# Editing a minibinder against copper resistance protein NlpE

The target is copper resistance protein NlpE.

Target sequence: MRYFLIITGLVLFACRQPHHAAKTPGNTASTRLPPQSTWINYTGILPCADCNGILTTLSLEEQGPGGGQFFKLKEVYQGVKGKDQTFNSDGIYVIIPGPSDNPDAVIIQLNPDKDQNLQRFYKKVGESELQQLDKDKQPIQSTLNYSLKKTG

Starting binder: DLYEAIKKLIEEEPSRKRDVSVSKEDNSVLIIFGDRGGPILQRRYNLDDADLEEVKELIEKLLA

Computed backbone of the complex, before any changes:
């Protein structure tokens, strides 16, 4: 018969966790290198149509090599009739290359699966800045601020 | 429905000087004014408590 049939006999073995197999039990925990998700925050005050500014926090989820999957967006409209108004949204993002005139750019595209008007594009600038782009993935021609800075 | 009212307002301004878009997201509406080659301004309104007359005034001011 086969050694597996010892399963029956060894059942007692069970206890035998000799097979606790585990000659590497801790290894299970230790082979789990970084936690499954890390969130990177970018913050800045973006232009508001009729208020003092939009305090914007974009959080990107990174999962191991290859980039993230989810984003969270918090927008605080400052000074709307003397009060702040807060909006929260979330979705998925992808990383895409820049257009043909800047193919080496790294662009974050929010909501690739949603209505085009909900899609937002940000160019990575160095290691700590995201610069908002227009819908054609070109720089916004303005003296106003369209940059978010990494905060954690 | 505030979202549909805003879409109708925008459709009734075919000769507007500025691009504008409106999108519904959860319980809010997002309006983006100006795109391509100029400043981009945005505004969100909560569908539960937004005042349509104020939204109309903003749209008319920025699209004129």
């Amino acid at each position: 018969m086969r050694y597996f049939l010892i399963i029956t006999g060894l059942v007692l073995f069970a206890c035998r966790q000799p097979h606790h197999a585990a000659k590497t039990p801790g290894n299970t925990a230790s082979t789990r290198l970084p936690p499954q998700s890390t969130w990177i925050n970018y913050t800045g005050i973006l232009p508001c149509a009729d208020c003092n500014g939009i305090l914007t926090t974009l959080s990107l989820e990174e999962q191991g090599p290859g980039g993230g999957q989810f984003f969270k967006l918090k927008e605080v409209y400052q000074g709307v009739k003397g009060k702040d108004q807060t909006f929260n949204s979330d979705g998925i993002y992808v990383i895409i290359p820049g257009p043909s005139d800047n193919p080496d750019a790294v662009i974050i595209q929010l909501n690739p699966d949603k209505d085009q008007n909900l899609q937002r594009f940000y160019k990575k600038v160095g290691e700590s800045e995201l610069q908002q782009l227009d819908k054609d993935k070109q720089p916004i021609q303005s003296t106003l601020n369209y940059s978010l800075k990494k905060t954690g | 429905d505030l979202y549909e009212a805003i879409k109708k307002l925008i459709e009734e301004e075919p000769s507007r000087k500025r691009d504008v878009s409106v999108s519904k997201e959860d319980n809010s509406v997002l309006i983006i004014f100006g795109d391509r080659g100029g400043p981009i301004l945005q505004r969100r309104y909560n569908l539960d408590d937004a005042d349509l007359e104020e939204v109309k005034e903003l749209i008319e001011k920025l699209l004129a």

Nothing here was measured in a lab: every structure and every outcome is a computer prediction.

## 1. Phe33 to Ile, Leu41 to Phe, Arg43 to Glu

The binder's Phe33 and Leu41 rest against target Ala49. Its third-strand Arg43 forms a salt bridge with target Asp50, packs against Tyr77 and Val80, and hydrogen-bonds to Gln85.

These edits probably impair binding severely. No reliable bound structure emerges. Placing a negative glutamate beside target Asp50 is a plausible cause, though the other edits may contribute.

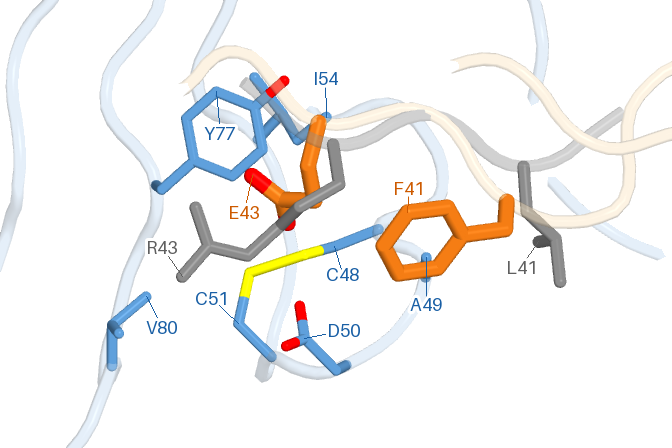
Arg43 to Glu and Leu41 to Phe, laid onto the earlier pose near target Ala49, Asp50 and Tyr77, with old side chains gray, new ones orange and target residues blue. Only one of the repeated predictions is pictured each time, with dashes for its possible hydrogen bonds; the text counts only contacts that most of the models share.

## 2. Ile32 to Met, Arg44 to Tyr

The starting binder remains the current lead. Its Ile32 grazes target Asn117. Arg44, on the third strand, pairs with target Glu75 and lies against Tyr77 and Phe87, close to the like-charged Arg120.

This design is predicted to underperform the current lead. Tyr44 keeps the packing and hydrogen-bonds to target Arg120, while Met32 makes no lasting contact. Losing the salt bridge may matter, as may the loss of binder Gln42's backbone hydrogen bond to target Ala49.

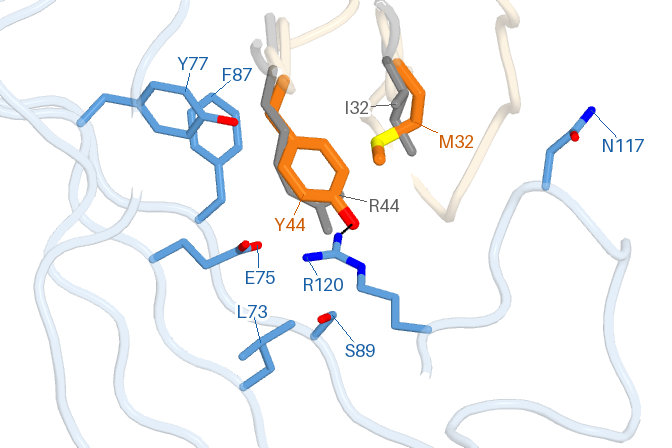
Arg44 to Tyr and Ile32 to Met, with target Glu75, Tyr77, Phe87 and Arg120.

## 3. Ser21 to Asn, Leu30 to Ala, Arg36 to Tyr

Ser21 sits against target Asn117, Leu30 brushes target Asn117, Leu118 and Arg120, and the loop residue Arg36 forms a salt bridge with target Asp136.

Against the current lead, predicted binding is weaker. All three new residues only skim the target. Neutral tyrosine cannot replace the charge pair, which may explain part of the drop.

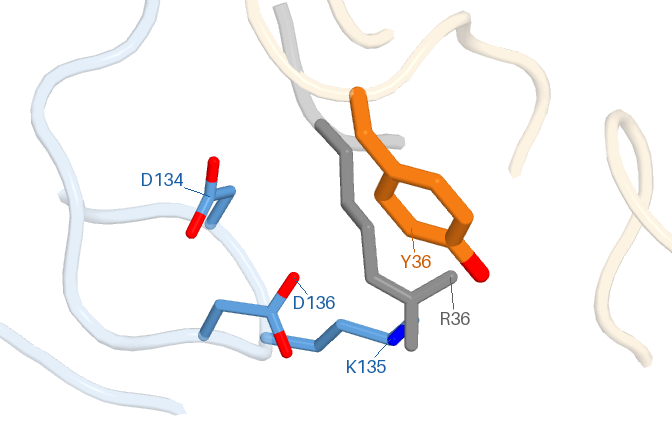
Arg36 to Tyr, beside target Asp134, Lys135 and Asp136.

## 4. Glu25 to Asp, Ile40 to Trp

Glu25 touches target Leu118. Ile40, in a loop, packs against target Asp134 and Ile140, and its backbone hydrogen-bonds to Tyr146.

With these edits, binding is expected to decrease. Asp25 still touches target Leu118, and Trp40 spreads across target Arg120, Gln132, Ile140 and Tyr146 while leaving Asp134. The rigid ring may fit poorly despite its reach, but the contacts give no clear answer.

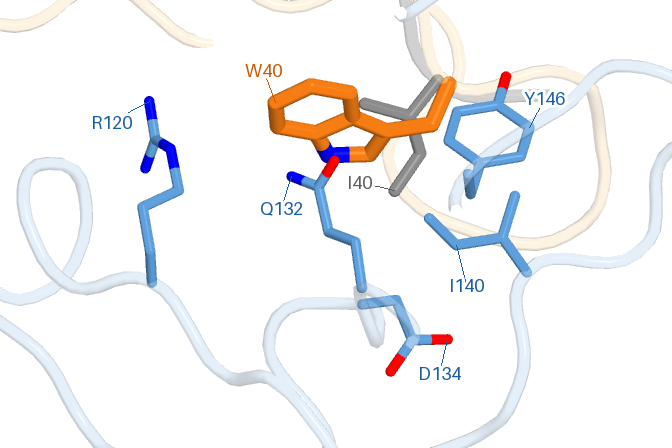
Ile40 to Trp, among target Arg120, Gln132, Ile140 and Tyr146.

## 5. Ser23 to Leu, Tyr45 to Phe

Ser23, on the first strand, hydrogen-bonds to target Asp115 and touches Leu118. Tyr45 has only glancing contact with target Asp50 and Phe87.

The pair probably makes no difference to binding, and the current lead stays. Leu23 trades the hydrogen bond for packing against target Asn117 and Leu118, and Phe45 remains marginal. Neither hydroxyl appears essential.

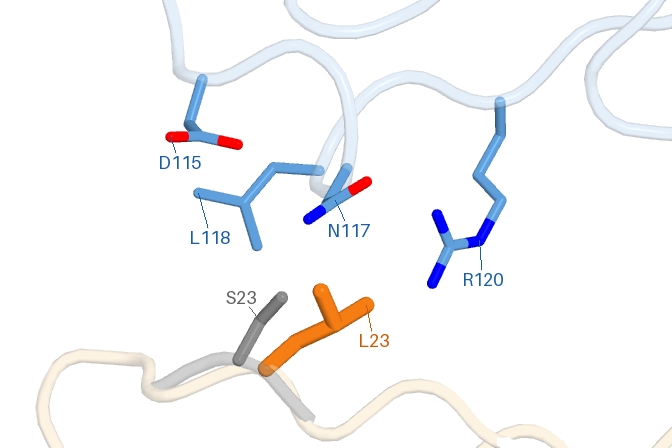
Ser23 to Leu, near target Asp115, Asn117 and Leu118.

## 6. Ser23 to Met, Arg44 to Thr

These edits replace the serine that bonds to target Asp115 and the arginine that pairs with target Glu75.

This binder is predicted to fall far short of the current lead. It finds no dependable pose. Since position 23 tolerated leucine, suspicion falls on threonine, which lacks arginine's reach and charge.

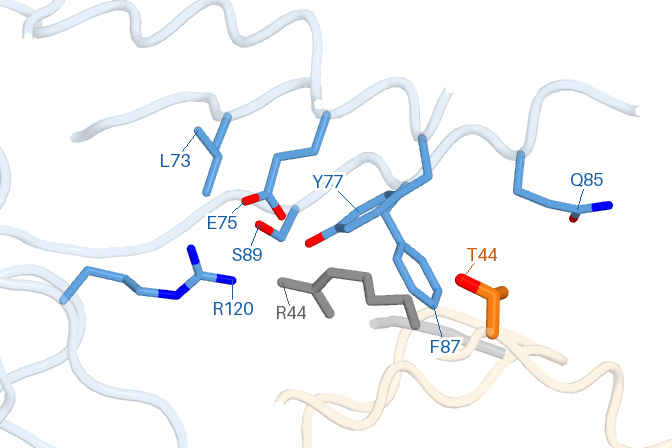
Arg44 to Thr, with target Glu75, Tyr77 and Phe87.

## 7. Tyr45 to Leu, Glu54 to Val

Tyr45 sits at the fringe of the interface, while Glu54, on the second helix, forms a salt bridge with target Lys81.

Predicted binding comes out weaker than the current lead's. Leu45 just brushes target Phe87, and Val54 loses touch with the target. The salt bridge is gone, but this design cannot show which edit is responsible.

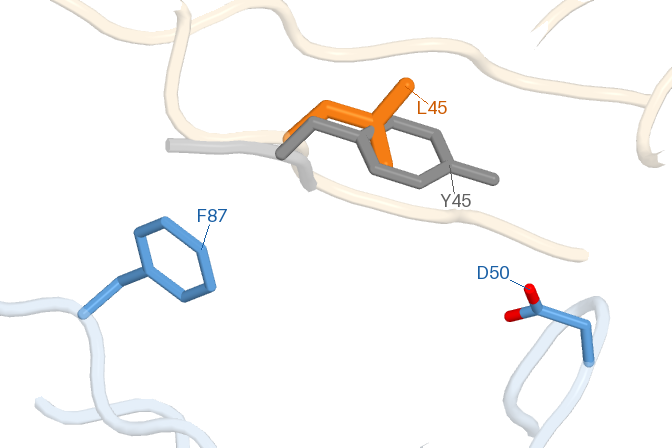
Tyr45 to Leu, near target Asp50 and Phe87.

## 8. Asp1 to Ser, Ser23 to Ala, Gly34 to Tyr

Neither Asp1 nor the second-strand Gly34 has a steady target contact. Ser23 bonds to target Asp115.

Binding is expected to increase, and this design becomes the current lead. Ala23 nestles against target Asn117 and Leu118, the backbone of binder Val22 gains a hydrogen bond to Asn117, and Tyr34 reaches target Lys135. Ser1 makes no contact. A small side chain may let the strand settle closer while tyrosine adds packing surface, though neither effect is isolated.

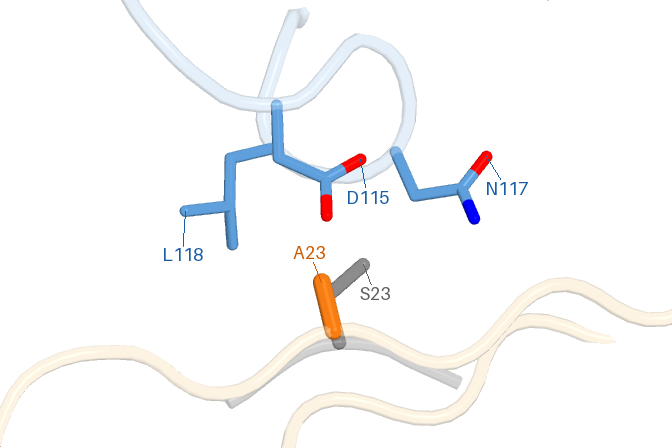
Ser23 to Ala, beside target Asp115, Asn117 and Leu118.

## 9. Asp26 to Asn, Ile40 to Met

The loop residue Asp26 makes no lasting contact, and Ile40 lies against target Asp134 and Ile140.

These edits probably improve binding, and both carry forward into the current lead. Asn26 hydrogen-bonds to the backbone of target Asn88, using an amide donor that aspartate lacks. Met40 keeps isoleucine's contacts and adds packing against target Gln132 and Tyr146, perhaps because a flexible chain follows this surface well. Either edit could supply the gain.

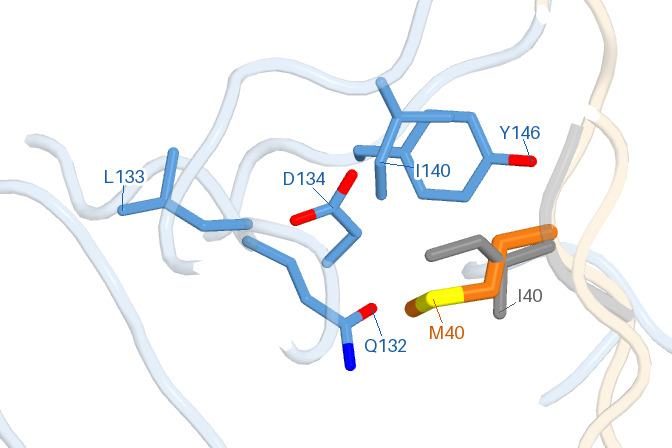
Ile40 to Met, among target Gln132, Asp134, Ile140 and Tyr146.

## 10. Ser28 to Glu, Arg44 to Lys, Leu58 to Trp

Ser28 touches target Phe87, Arg44 pairs with target Glu75, and the helical Leu58 covers target Ala49 and Asp50.

This design is predicted to underperform the current lead. Glu28 and Lys44 preserve the old contacts, salt bridge included, but Trp58 loses target Ala49, and binder Met40 slips off target Tyr146. Tryptophan's bulk may disturb the fit, or lysine may be an imperfect substitute for arginine.

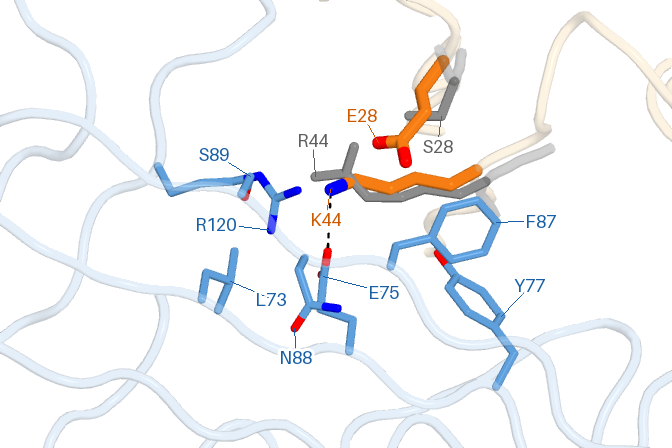
Arg44 to Lys and Ser28 to Glu, with target Glu75, Tyr77 and Phe87.

## 11. Tyr34 to Gln, Arg44 to Ile

Tyr34 leans on target Lys135, and Arg44 combines its salt bridge to target Glu75 with packing against Tyr77 and Phe87.

Compared with the current lead, modelled binding is weaker. Gln34 leaves target Lys135 and only grazes Asp134. Ile44 keeps the aromatic contacts without the charge pair, hinting that hydrophobic packing alone is insufficient here.

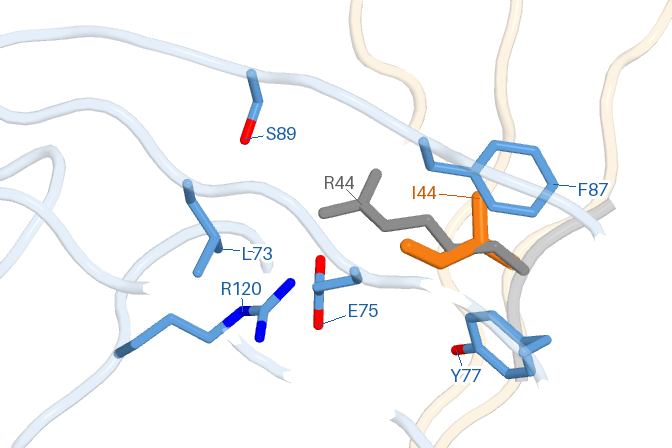
Arg44 to Ile, near target Glu75, Tyr77 and Phe87.

## 12. Glu57 to Ala, Leu62 to Tyr

On the second helix, Glu57 has no steady target contact and Leu62 lightly touches target Ala49.

Binding is expected to stay level, so neither edit is kept. Ala57 stays clear of the target, while Tyr62 packs against target Ala49 and hydrogen-bonds to its backbone. An extra bond at this edge seems to add little.

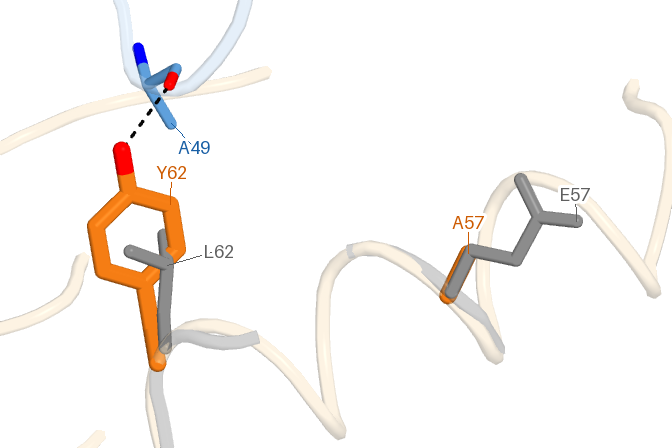
Leu62 to Tyr and Glu57 to Ala, with target Ala49.

## 13. Ser21 to Thr, Ala23 to His, Tyr34 to Ala

Ser21 and Ala23 both meet target Asn117, Ala23 also touches Leu118, and Tyr34 rests on target Lys135.

Together, the edits probably impair binding greatly. Thr21 and Ala34 lose their contacts. His23 keeps its packing and bonds to the backbone of target Asn117, but binder Val22's hydrogen bond disappears. The ring may displace the strand, compounding the loss of tyrosine's packing.

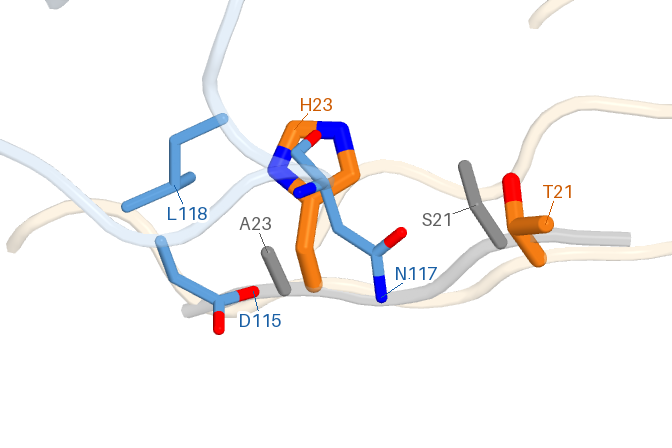
Ala23 to His and Ser21 to Thr, near target Asp115, Asn117 and Leu118.

## 14. Glu25 to Asp, Met40 to Gln, Leu62 to Met

Glu25 touches target Ser89 and Leu118, Met40 spans target Gln132, Asp134, Ile140 and Tyr146, and Leu62 brushes target Ala49.

This binder is predicted to match the current lead, which stays. Asp25 retains only target Leu118, and Met62 packs against target Ala49. Gln40 holds just target Ile140 and the backbone bond to Tyr146, so methionine's broader packing may be dispensable, or offset by another edit.

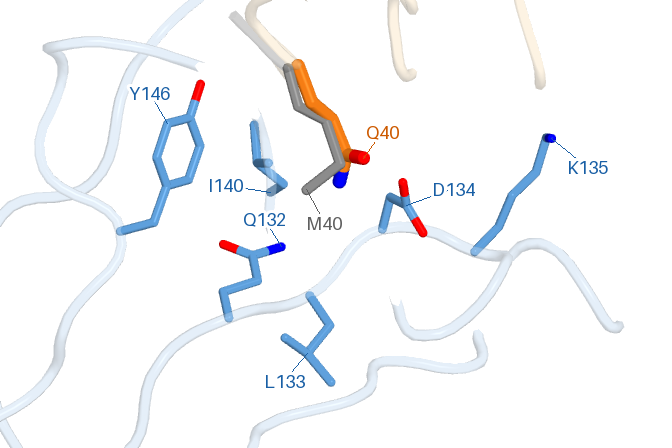
Met40 to Gln, among target Gln132, Asp134, Ile140 and Tyr146.

## 15. Arg43 to Asp, Glu54 to Gly

Both old residues form salt bridges: Arg43 with target Asp50, and Glu54 with target Lys81.

Predicted binding is far weaker than the current lead's. Asp43 sits against target Ala49 and Asp50, bonding to the latter's backbone, but loses Tyr77 and Val80. Gly54 makes no contact, and binder Arg44 loses its backbone bond to target Tyr77. As in design 1, repulsion from target Asp50 is a likely factor, and glycine may also loosen the helix.

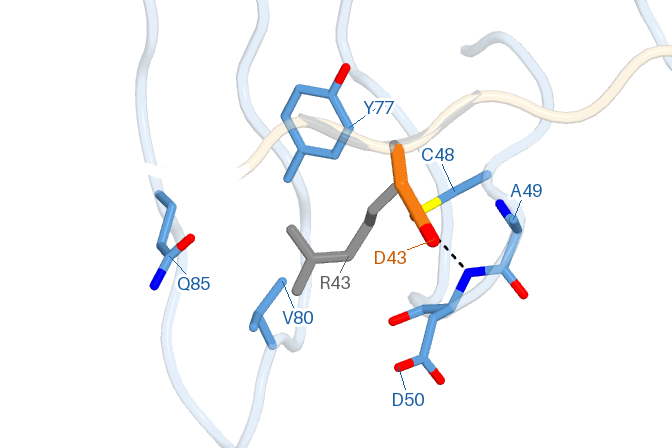
Arg43 to Asp, near target Ala49, Asp50, Tyr77 and Val80.

## 16. Tyr45 to Ile, Glu54 to Val

Tyr45 skims target Asp50 and Phe87, and Glu54 pairs with target Lys81.

Binding is expected to hold steady, leaving the current lead in place. Ile45 grazes target Phe87 and Val54 grazes target Asp50, so the Lys81 salt bridge appears dispensable here. Design 7's drop could reflect leucine at position 45 or its different parent sequence; the contacts don't settle it.

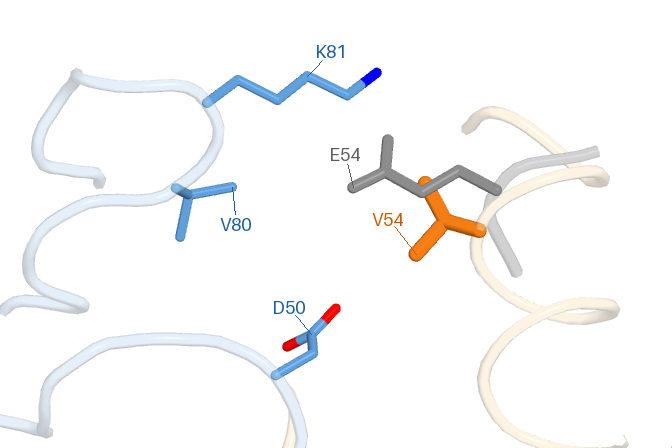
Glu54 to Val, near target Asp50, Val80 and Lys81.

## The best design

Design 9 is the best overall, with a confidently modelled interface and far better predicted binding than the start. It carries Asp1 to Ser, Ser23 to Ala, Asp26 to Asn, Gly34 to Tyr and Ile40 to Met.

Final binder: SLYEAIKKLIEEEPSRKRDVSVAKENNSVLIIFYDRGGPMLQRRYNLDDADLEEVKELIEKLLA

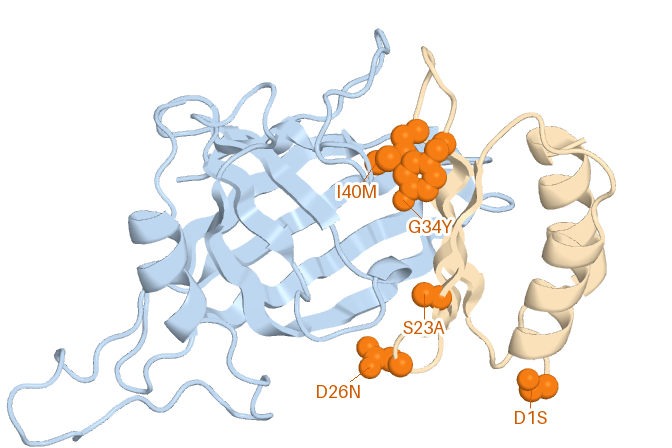
The whole final complex, with the target pale blue, the binder pale orange and side chains that differ from the start as orange spheres.

## What NlpE wants from a binder

Edits always came in groups, so single-position preferences are inferences. The predictions favor an interface centered on the binder's third strand. Gln42, never edited, hydrogen-bonds to target Ala49, Glu75, Tyr77 and Arg120. Arg43 and Arg44 supply positive charges for target Asp50 and Glu75, plus long side chains that pack against Tyr77. Hydrophobic Phe33, Leu41 and Leu58 surround target Ala49.

Around that core, the predictions favor small alanine at 23 against target Asn117 and Leu118, asparagine at 26 for the target Asn88 backbone, tyrosine at 34 against target Lys135, and a flexible side chain such as methionine at 40. Binder positions 45, 54, 57 and 62 look more forgiving.

Above all, the predictions argue against acidic residues at 43 and against replacing Arg44, even with lysine. More tentatively, they disfavor histidine at 23, tryptophan at 40 or 58, and shrinking Tyr34.